# A nanobody against a Nocardia reductase C-terminal domain

The surface this nanobody covers is built mainly from β-strands, with hydrophobic side chains bordered by charged residues and loops. It belongs to a reductase C-terminal domain-containing protein from Nocardia, and the sequence used may be just one domain of it.

Target sequence: MKRLPTDTGARGEDIRTTEHDGITATWFARDGVIRVVGVRDTDDAETLFDGAPSLGECFDRMPRKLWDRVRFQHRDERVSEGARSPN

Starting nanobody (VHH): QVQLQESGGGLVQPGGSLRLSCAASGSTSGIYAMGWYRQTPGNQRELVATIYVDGFTKYADSLKGRFTISRENAENTVYLQMNSLKPEDTAIYYCKYIQVLPSNNLKDYWGQGTQVTVSS

A model of the two together, with the target as the first chain:
Amino acid sequence: MKRLPTDTGARGEDIRTTEHDGITATWFARDGVIRVVGVRDTDDAETLFDGAPSLGECFDRMPRKLWDRVRFQHRDERVSEGARSPN
Amino acid sequence: QVQLQESGGGLVQPGGSLRLSCAASGSTSGIYAMGWYRQTPGNQRELVATIYVDGFTKYADSLKGRFTISRENAENTVYLQMNSLKPEDTAIYYCKYIQVLPSNNLKDYWGQGTQVTVSS
């Protein structure tokens, strides 16, 4: 059985960013789970997360307002696509 | 996987300019960041500049204003415009791409390096 190609939208189409107060989270959704690649401050530091932990696992790894905005952005994108729950 | 092709290095006089480019091919979905590092003999590679998937750029403090990182909108190609070159800019320049794999792990890809020599 031949596996279907999965690398469409190569220029970061699957990766999203969310910003709040100068701090940017980079994330994607896979199999209904929000996965966090990293958190970047424009002035100070960048943290990359091995294994792209879930947003829930990152609750203490970013500001609460940014965490909430990531969740809201994902929900809004899912609703605008007319998609059912990802699972 | 991702393959990187660098070009644009060479010999230039002080005060001159060079433009480096690095094109990525293969399975290029999930690219998180693209950047340039440089290395002189006996030293570790040091960051020169990074451009992120959202277009944000970061530079080594000492190089801001002389070097500009950019990318091609339609391609996974990153550029480094180097102006007002000085002998201390002499180094091997490496491009680096960071990709998020289907496994959720990050993978670094490095170019072969291109020599930049600034000499009168």

All structures and outcomes here are computed, and none has been checked by experiment. Numbering runs sequentially along each chain and follows no antibody scheme. In each round a script makes substitutions in the running best, and they are carried forward only if the variant comes out ahead. Target residues are always identified as such; all others are the binder's.

## CDR2 and the neighbouring loops

Round 1 tries Y52D+V53H+D54E. Tyr52 lies against target Arg40 and hydrogen-bonds to target Glu46, Val53 grazes the surface, and Asp54 forms a salt bridge with target Arg40. The variant comes out far behind in the prediction, with no reliable placement on the target. Replacing an aromatic hydrogen-bond donor with an acid beside target Glu46 is a plausible cause, though the substitutions cannot be separated.

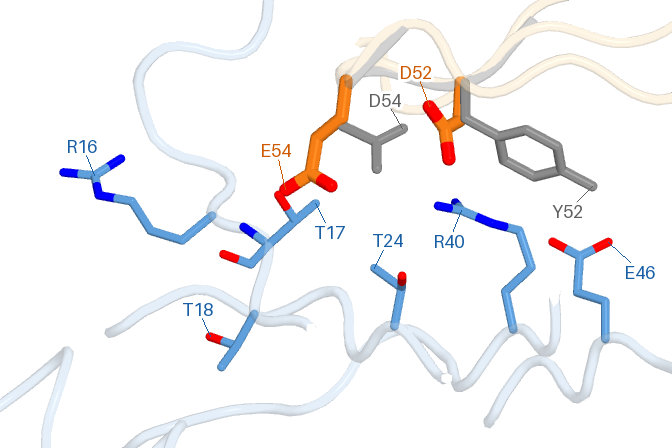
D54E and Y52D laid onto the earlier design's pose near target Thr17, Arg40 and Glu46, with old side chains gray, new ones orange and target residues blue. Each close-up shows one of several predicted models, with close polar atoms joined by dashes; the description keeps to bonds found in a majority of the models.

Round 2 makes G30N+F56Y+L101Q. Gly30 hardly reaches target Ile15, Phe56 rests on target Arg40 and Thr42, and the Leu101 backbone bonds to target Arg30. Predicted affinity rises sharply, and this becomes the running best. In a shifted pose, Asn30 hydrogen-bonds to target Glu13 and Asp14 and sits against target Ile15. Tyr56 adds a bond to the backbone of target Thr42, while Gln101 keeps the existing backbone bond. The added polar contacts probably help, but no single substitution can take the credit.

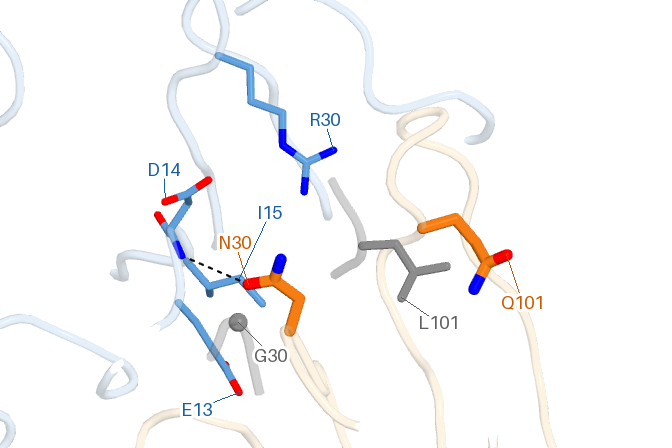
G30N and L101Q, with target Glu13, Asp14, Ile15 and Arg30.

In round 3, N30P+Y32W+Y52M replaces the new asparagine and both tyrosines that hydrogen-bond to target Glu46. Tyr32 also covers target Thr26, Val37 and Leu48. The combination is predicted to be severely damaging, and no dependable complex emerges. Proline and methionine cannot donate the old hydrogen bonds, and tryptophan may be too bulky for the site.

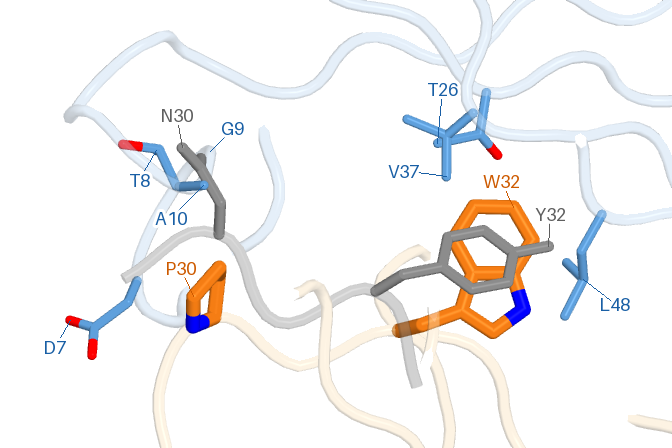
Y32W and N30P, with target residues including Ala10, Thr26, Val37 and Leu48.

Round 4 introduces D54G+I98L+N104S. Asp54 pairs with target Arg40, Ile98 has no steady partner, and Asn104 touches target Phe28 and Arg35 while bonding to target Arg30. The variant is expected to be a much weaker binder. Its pose is uncertain, but removing a salt bridge and shortening a contact residue could loosen CDR2 and CDR3 together.

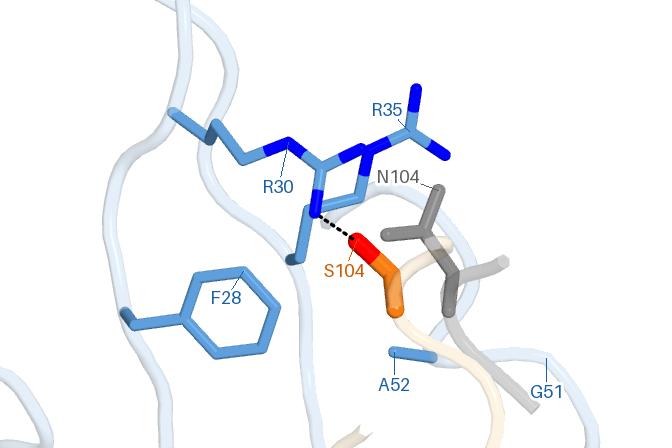
N104S, with target Phe28, Arg30 and Arg35.

## CDR1 and the target's Glu13 to Ile15 stretch

Round 5 tests N30G+A33G. Asn30 holds the target's Glu13 to Ile15 stretch, whereas Ala33 makes no lasting contact. Predicted affinity falls steeply, and the binder finds no settled position. The starting design docks with Gly30, so the loss of asparagine may not be the whole explanation; another glycine could leave CDR1 too flexible.

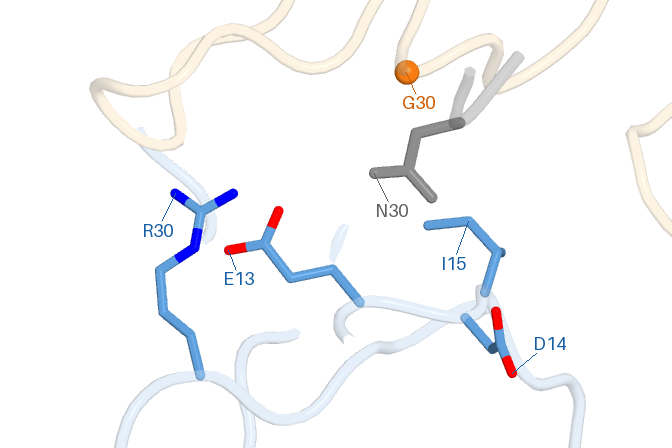
N30G, with target Glu13, Asp14, Ile15 and Arg30.

Round 6 applies S29T+N30S+Y56F. Ser29 brushes target Glu13, Asn30 bonds to target Glu13 and Asp14, and Tyr56 bonds to target Thr42. The set is predicted to be tolerated, with no clear gain, and is not kept. Ser30 bonds to the backbone of target Glu13 and stays against target Ile15, while Phe56 still lies on target Arg40. A small polar residue seems able to do part of asparagine's job.

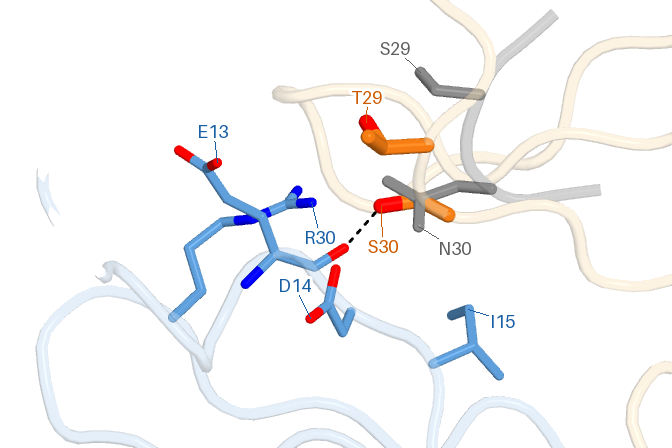
N30S and S29T, with target Glu13, Asp14 and Ile15.

Round 7 combines N30D+Y32F+N105V. Asn30 bonds to the backbone of target Asp14, Tyr32 bonds to target Glu46, and Asn105 skims target Gly51. These substitutions are expected to reduce affinity greatly, and they yield no trustworthy pose. Aspartate would bring negative charge to an acidic loop, and phenylalanine lacks tyrosine's hydroxyl; either could contribute.

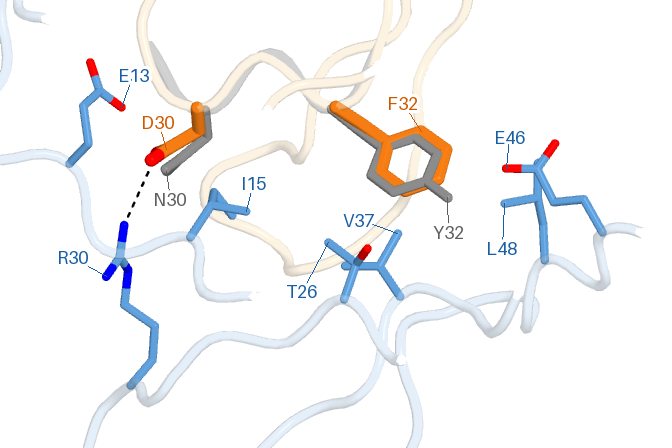
Y32F and N30D, with target Glu13, Ile15, Val37, Glu46 and Leu48.

## Around target Asp44, Glu46 and Leu48

Round 8 makes K58R+L106F. Lys58 bonds to the backbone of target Asp44, and Leu106 nestles against target Val37 and Leu48. In the prediction, the pair comes out far behind. Arg58 gains a salt bridge with target Asp44 and Phe106 reaches target Asp50, but the pose shifts, separating Val100 from target Phe28 and costing Asn30 and Gln101 hydrogen bonds. The larger side chains may gain local contacts at the expense of the overall fit.

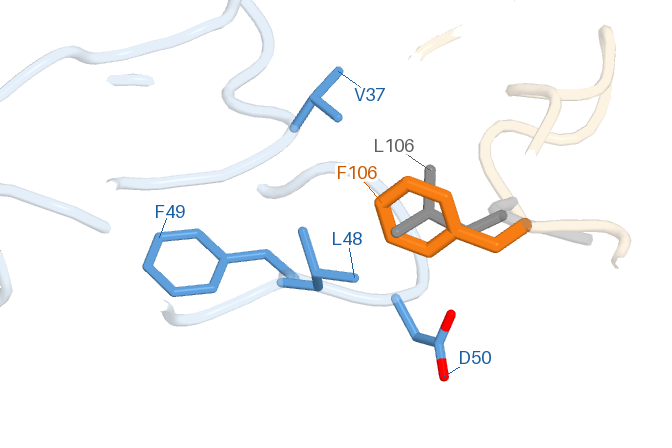
L106F, with target Val37, Leu48, Phe49 and Asp50.

Round 9 brings A33R+I98L to two positions without steady target contacts. The change is expected to enhance affinity, and both substitutions join the running best. Arg33 forms a salt bridge with target Glu46, and Leu98 meets target Leu48. A long cation suits the acid, and leucine's different branching appears to reach the hydrophobic patch, so both may contribute.

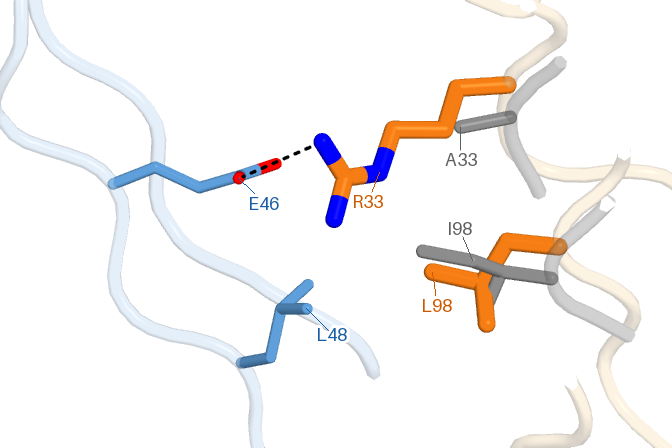
A33R and I98L, with target Glu46 and Leu48.

## CDR1, CDR3 and the area around target Phe28

Round 10 tries N30Y+N104F. Asn30 hydrogen-bonds along target Glu13 to Ile15, and Asn104 touches target Phe28 and bonds to target Arg30. Predicted affinity is about unchanged, so the running best stands. Both new rings lie against target Phe28, and Phe104 also spreads over target Arg30, Arg35, Gly51 and Ala52. This extra packing may offset the hydrogen bonds lost here and at Gln101 and Pro102.

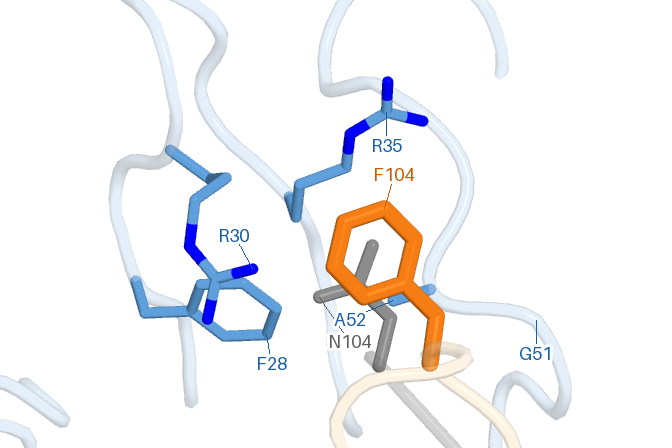
N104F, with target Phe28, Arg30, Arg35, Gly51 and Ala52.

Round 11 is T28I+N30G+Y56F. Thr28 only grazes target Glu13, Asn30 bonds along the same stretch, and Tyr56 rests on target Arg40. The variant is expected to be a weaker binder. Ile28 finds no steady partner and Gly30 scarcely meets target Ile15, while Phe56 keeps the ring contact. The missing Asn30 hydrogen bonds are the likeliest cause, since Y56F is part of the neutral set in round 6.

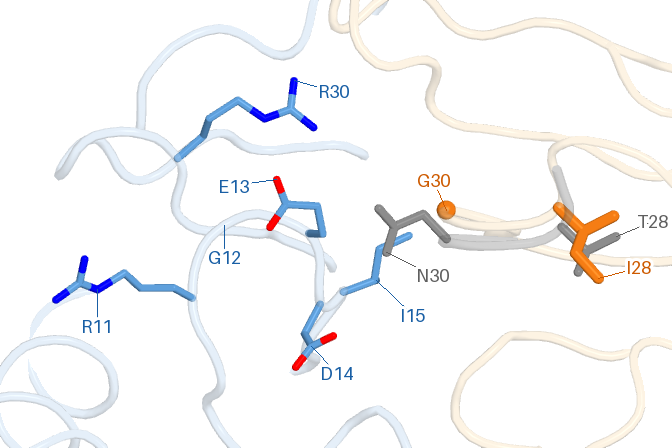
N30G and T28I, with target Arg11 to Ile15 and Arg30.

Round 12 introduces M34R+N105S+D108S. Met34 and Asp108 have no steady target contact, and Asn105 lightly touches target Asp50 and Gly51. The set is predicted to be advantageous and is carried forward. None of the new residues engages the target steadily, although Asn104 regains contact with target Arg35. The contacts explain little here; a more positive binder might suit this acidic target, or the loops might be better supported.

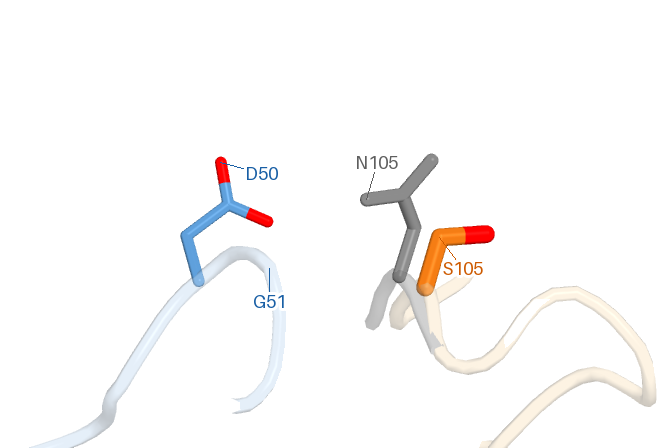
N105S, with target Asp50 and Gly51.

Round 13 tests S29T+N30R. Ser29 skims target Arg11 to Glu13, and Asn30 now hydrogen-bonds to target Asp14 and Ile15. Predicted affinity falls. The binder's new Arg30 makes a salt bridge with target Asp14 and touches target Phe28, but it also lies close to the target's own Arg30. That repulsion and the lost bonds to the target backbone probably outweigh the new ion pair.

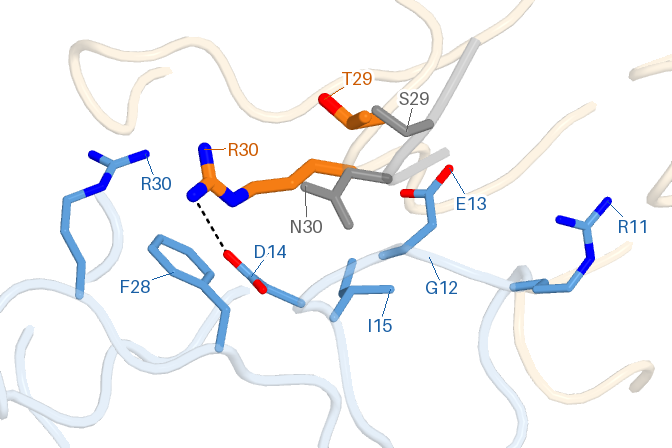
N30R and S29T, with target Glu13, Asp14, Phe28 and Arg30.

## Across the target's strands, from Ile15 to Leu48

Round 14 applies I31P+R33Y. Ile31 has only marginal contact with target Ile15, and Arg33 pairs with target Glu46. The result comes out far behind in the prediction. Tyr33 hardly engages the glutamate, and Asn30 loses its bonds to the target backbone. The missing salt bridge is one likely cost, and proline may also distort the loop beside Asn30.

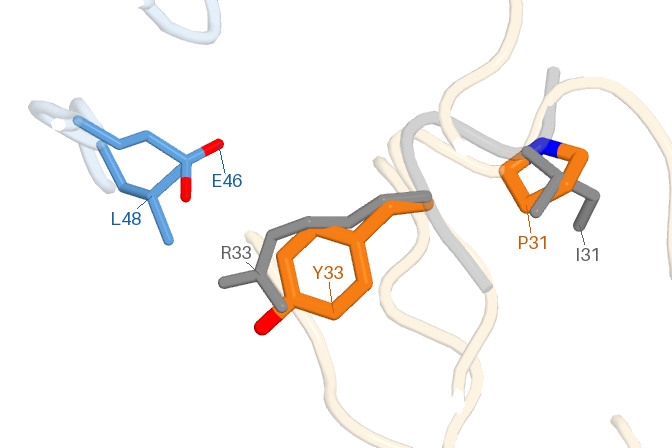
R33Y and I31P, with target Glu46 and Leu48.

Round 15 makes N30L+V53I+L106I. Asn30 bonds to target Asp14 and Ile15, Val53 leans on target Ile15, and Leu106 covers target Val37 and Leu48. Together they are expected to reduce affinity sharply. Leu30 touches the same residues without hydrogen bonds, Ile53 keeps its contact, and Ile106 nearly leaves the surface. Leu98 and Val100 lose packing too, which suggests that this hydrophobic patch is sensitive to side-chain shape.

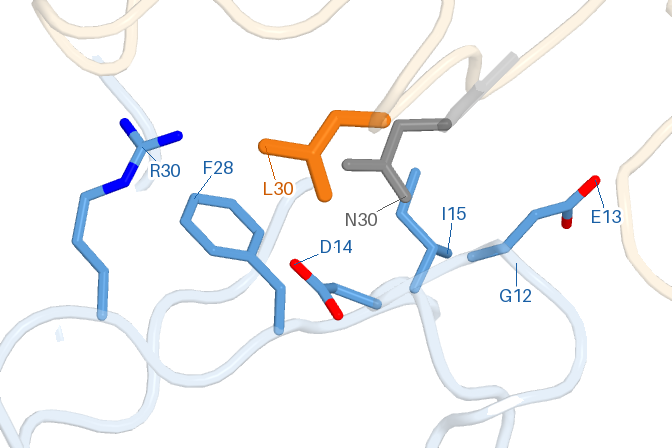
N30L, with target Asp14, Ile15, Phe28 and Arg30.

Round 16 combines S29Y+N30G+Q101L. Ser29 brushes target Arg11 to Glu13, Asn30 bonds to target Asp14 and Ile15, and the Gln101 backbone bonds to target Arg30. A much weaker binder is expected. Tyr29 reaches target Gly9 and the pose shifts, leaving Gly30 and Leu101 with only faint contacts. Leu101 makes the backbone bond in the starting design, so its loss here may reflect the shift more than the side chain.

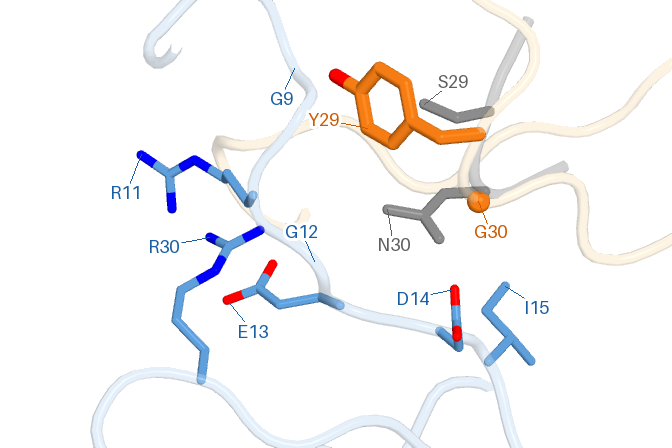
N30G and S29Y, with target Gly9, Arg11 to Ile15 and Arg30.

Round 17 tries N30Q+R33A+N104L. Asn30 bonds to target Asp14 and Ile15, Arg33 pairs with target Glu46, and Asn104 bonds to target Arg30. The set is predicted to be damaging. Gln30 bonds to the backbone of target Glu13 instead, and Leu104 packs broadly, much as phenylalanine does in round 10. Ala33 has no steady contact and Leu98 parts from target Leu48, losses that the wider packing apparently cannot repay.

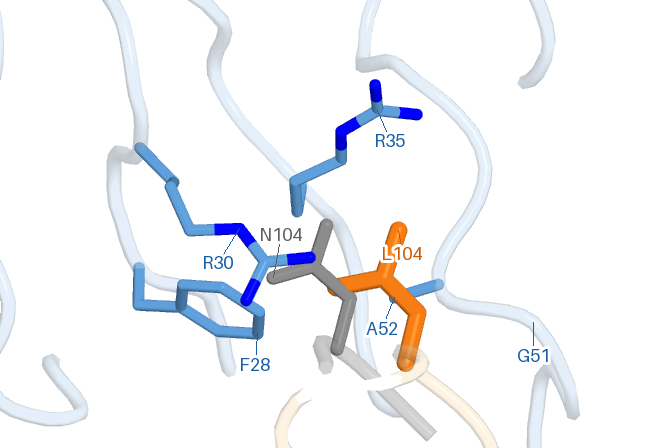
N104L, with target Phe28, Arg30, Arg35, Gly51 and Ala52.

Round 18 tests Y32F+V53F+N104A. Tyr32 bonds to target Glu46, Val53 touches target Ile15, and Asn104 contacts target Phe28, Arg30 and Arg35. Predicted affinity drops by a wide margin. Phe32 keeps the ring's packing without the hydrogen bond, Phe53 covers more of the strands, and Ala104 retains only target Phe28. Both variants carrying Y32F fare badly, which hints that the hydroxyl matters, though neither isolates it.

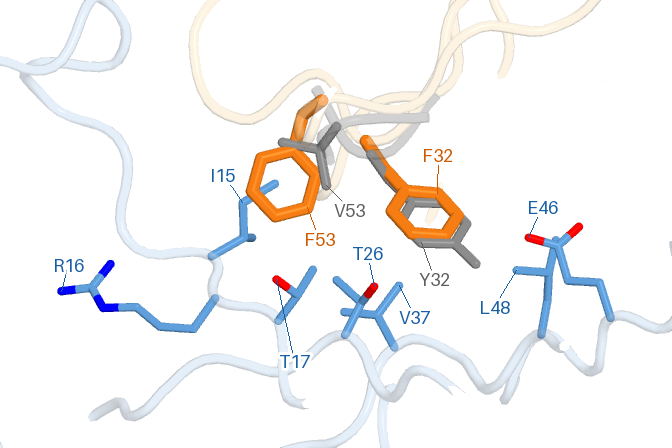
Y32F and V53F, with target Ile15, Thr17, Thr26, Val37, Glu46 and Leu48.

## The whole interface

The overall best is the design from round 12, which carries G30N+A33R+M34R+F56Y+I98L+L101Q+N105S+D108S. It comes out far ahead of the start in the prediction, and its interface is modelled with confidence.

Final sequence: QVQLQESGGGLVQPGGSLRLSCAASGSTSNIYRRGWYRQTPGNQRELVATIYVDGYTKYADSLKGRFTISRENAENTVYLQMNSLKPEDTAIYYCKYLQVQPSNSLKSYWGQGTQVTVSS

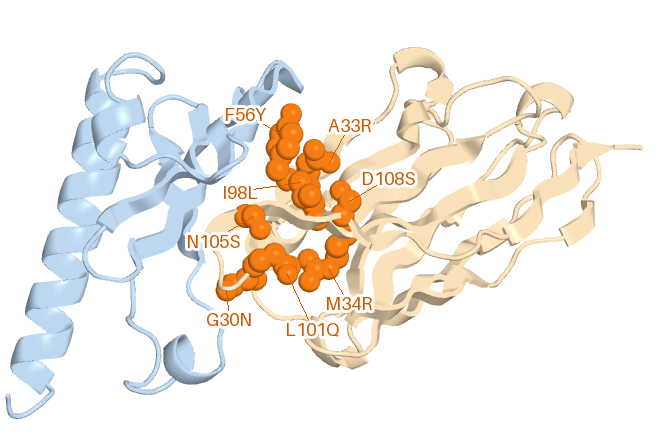
The final complex, with the target pale blue, the binder pale orange and side chains that differ from the start as orange spheres.

Because the substitutions come in groups, preferences at single positions are inferences. On the target's hydrophobic patch of Ile15, Phe28, Val37 and Leu48, the predictions favor the Tyr32 ring and moderately sized aliphatic side chains: Val53, Leu98, Val100 and Leu106. Around target Glu46 they favor hydrogen-bond donors and positive charge, supplied by Tyr32, Tyr52 and Arg33. Target Arg40 is met by acidic Asp54 and an aromatic ring at binder position 56, and target Asp44 by Lys58.

At binder position 30 the predictions favor a compact polar residue that bonds to the target backbone, with asparagine retained and serine apparently tolerated. In CDR3, Asn104 and the backbone of Gln101 and Pro102 hold target Arg30; aromatic rings at binder positions 30 and 104 together only break even.

The predictions argue against charge, glycine, proline or leucine at binder position 30, against removing the partners of target Glu46 and Arg40, and against bulkier or β-branched replacements for Leu106. They favor new contacts that leave the existing hydrogen bonds and hydrophobic packing in place.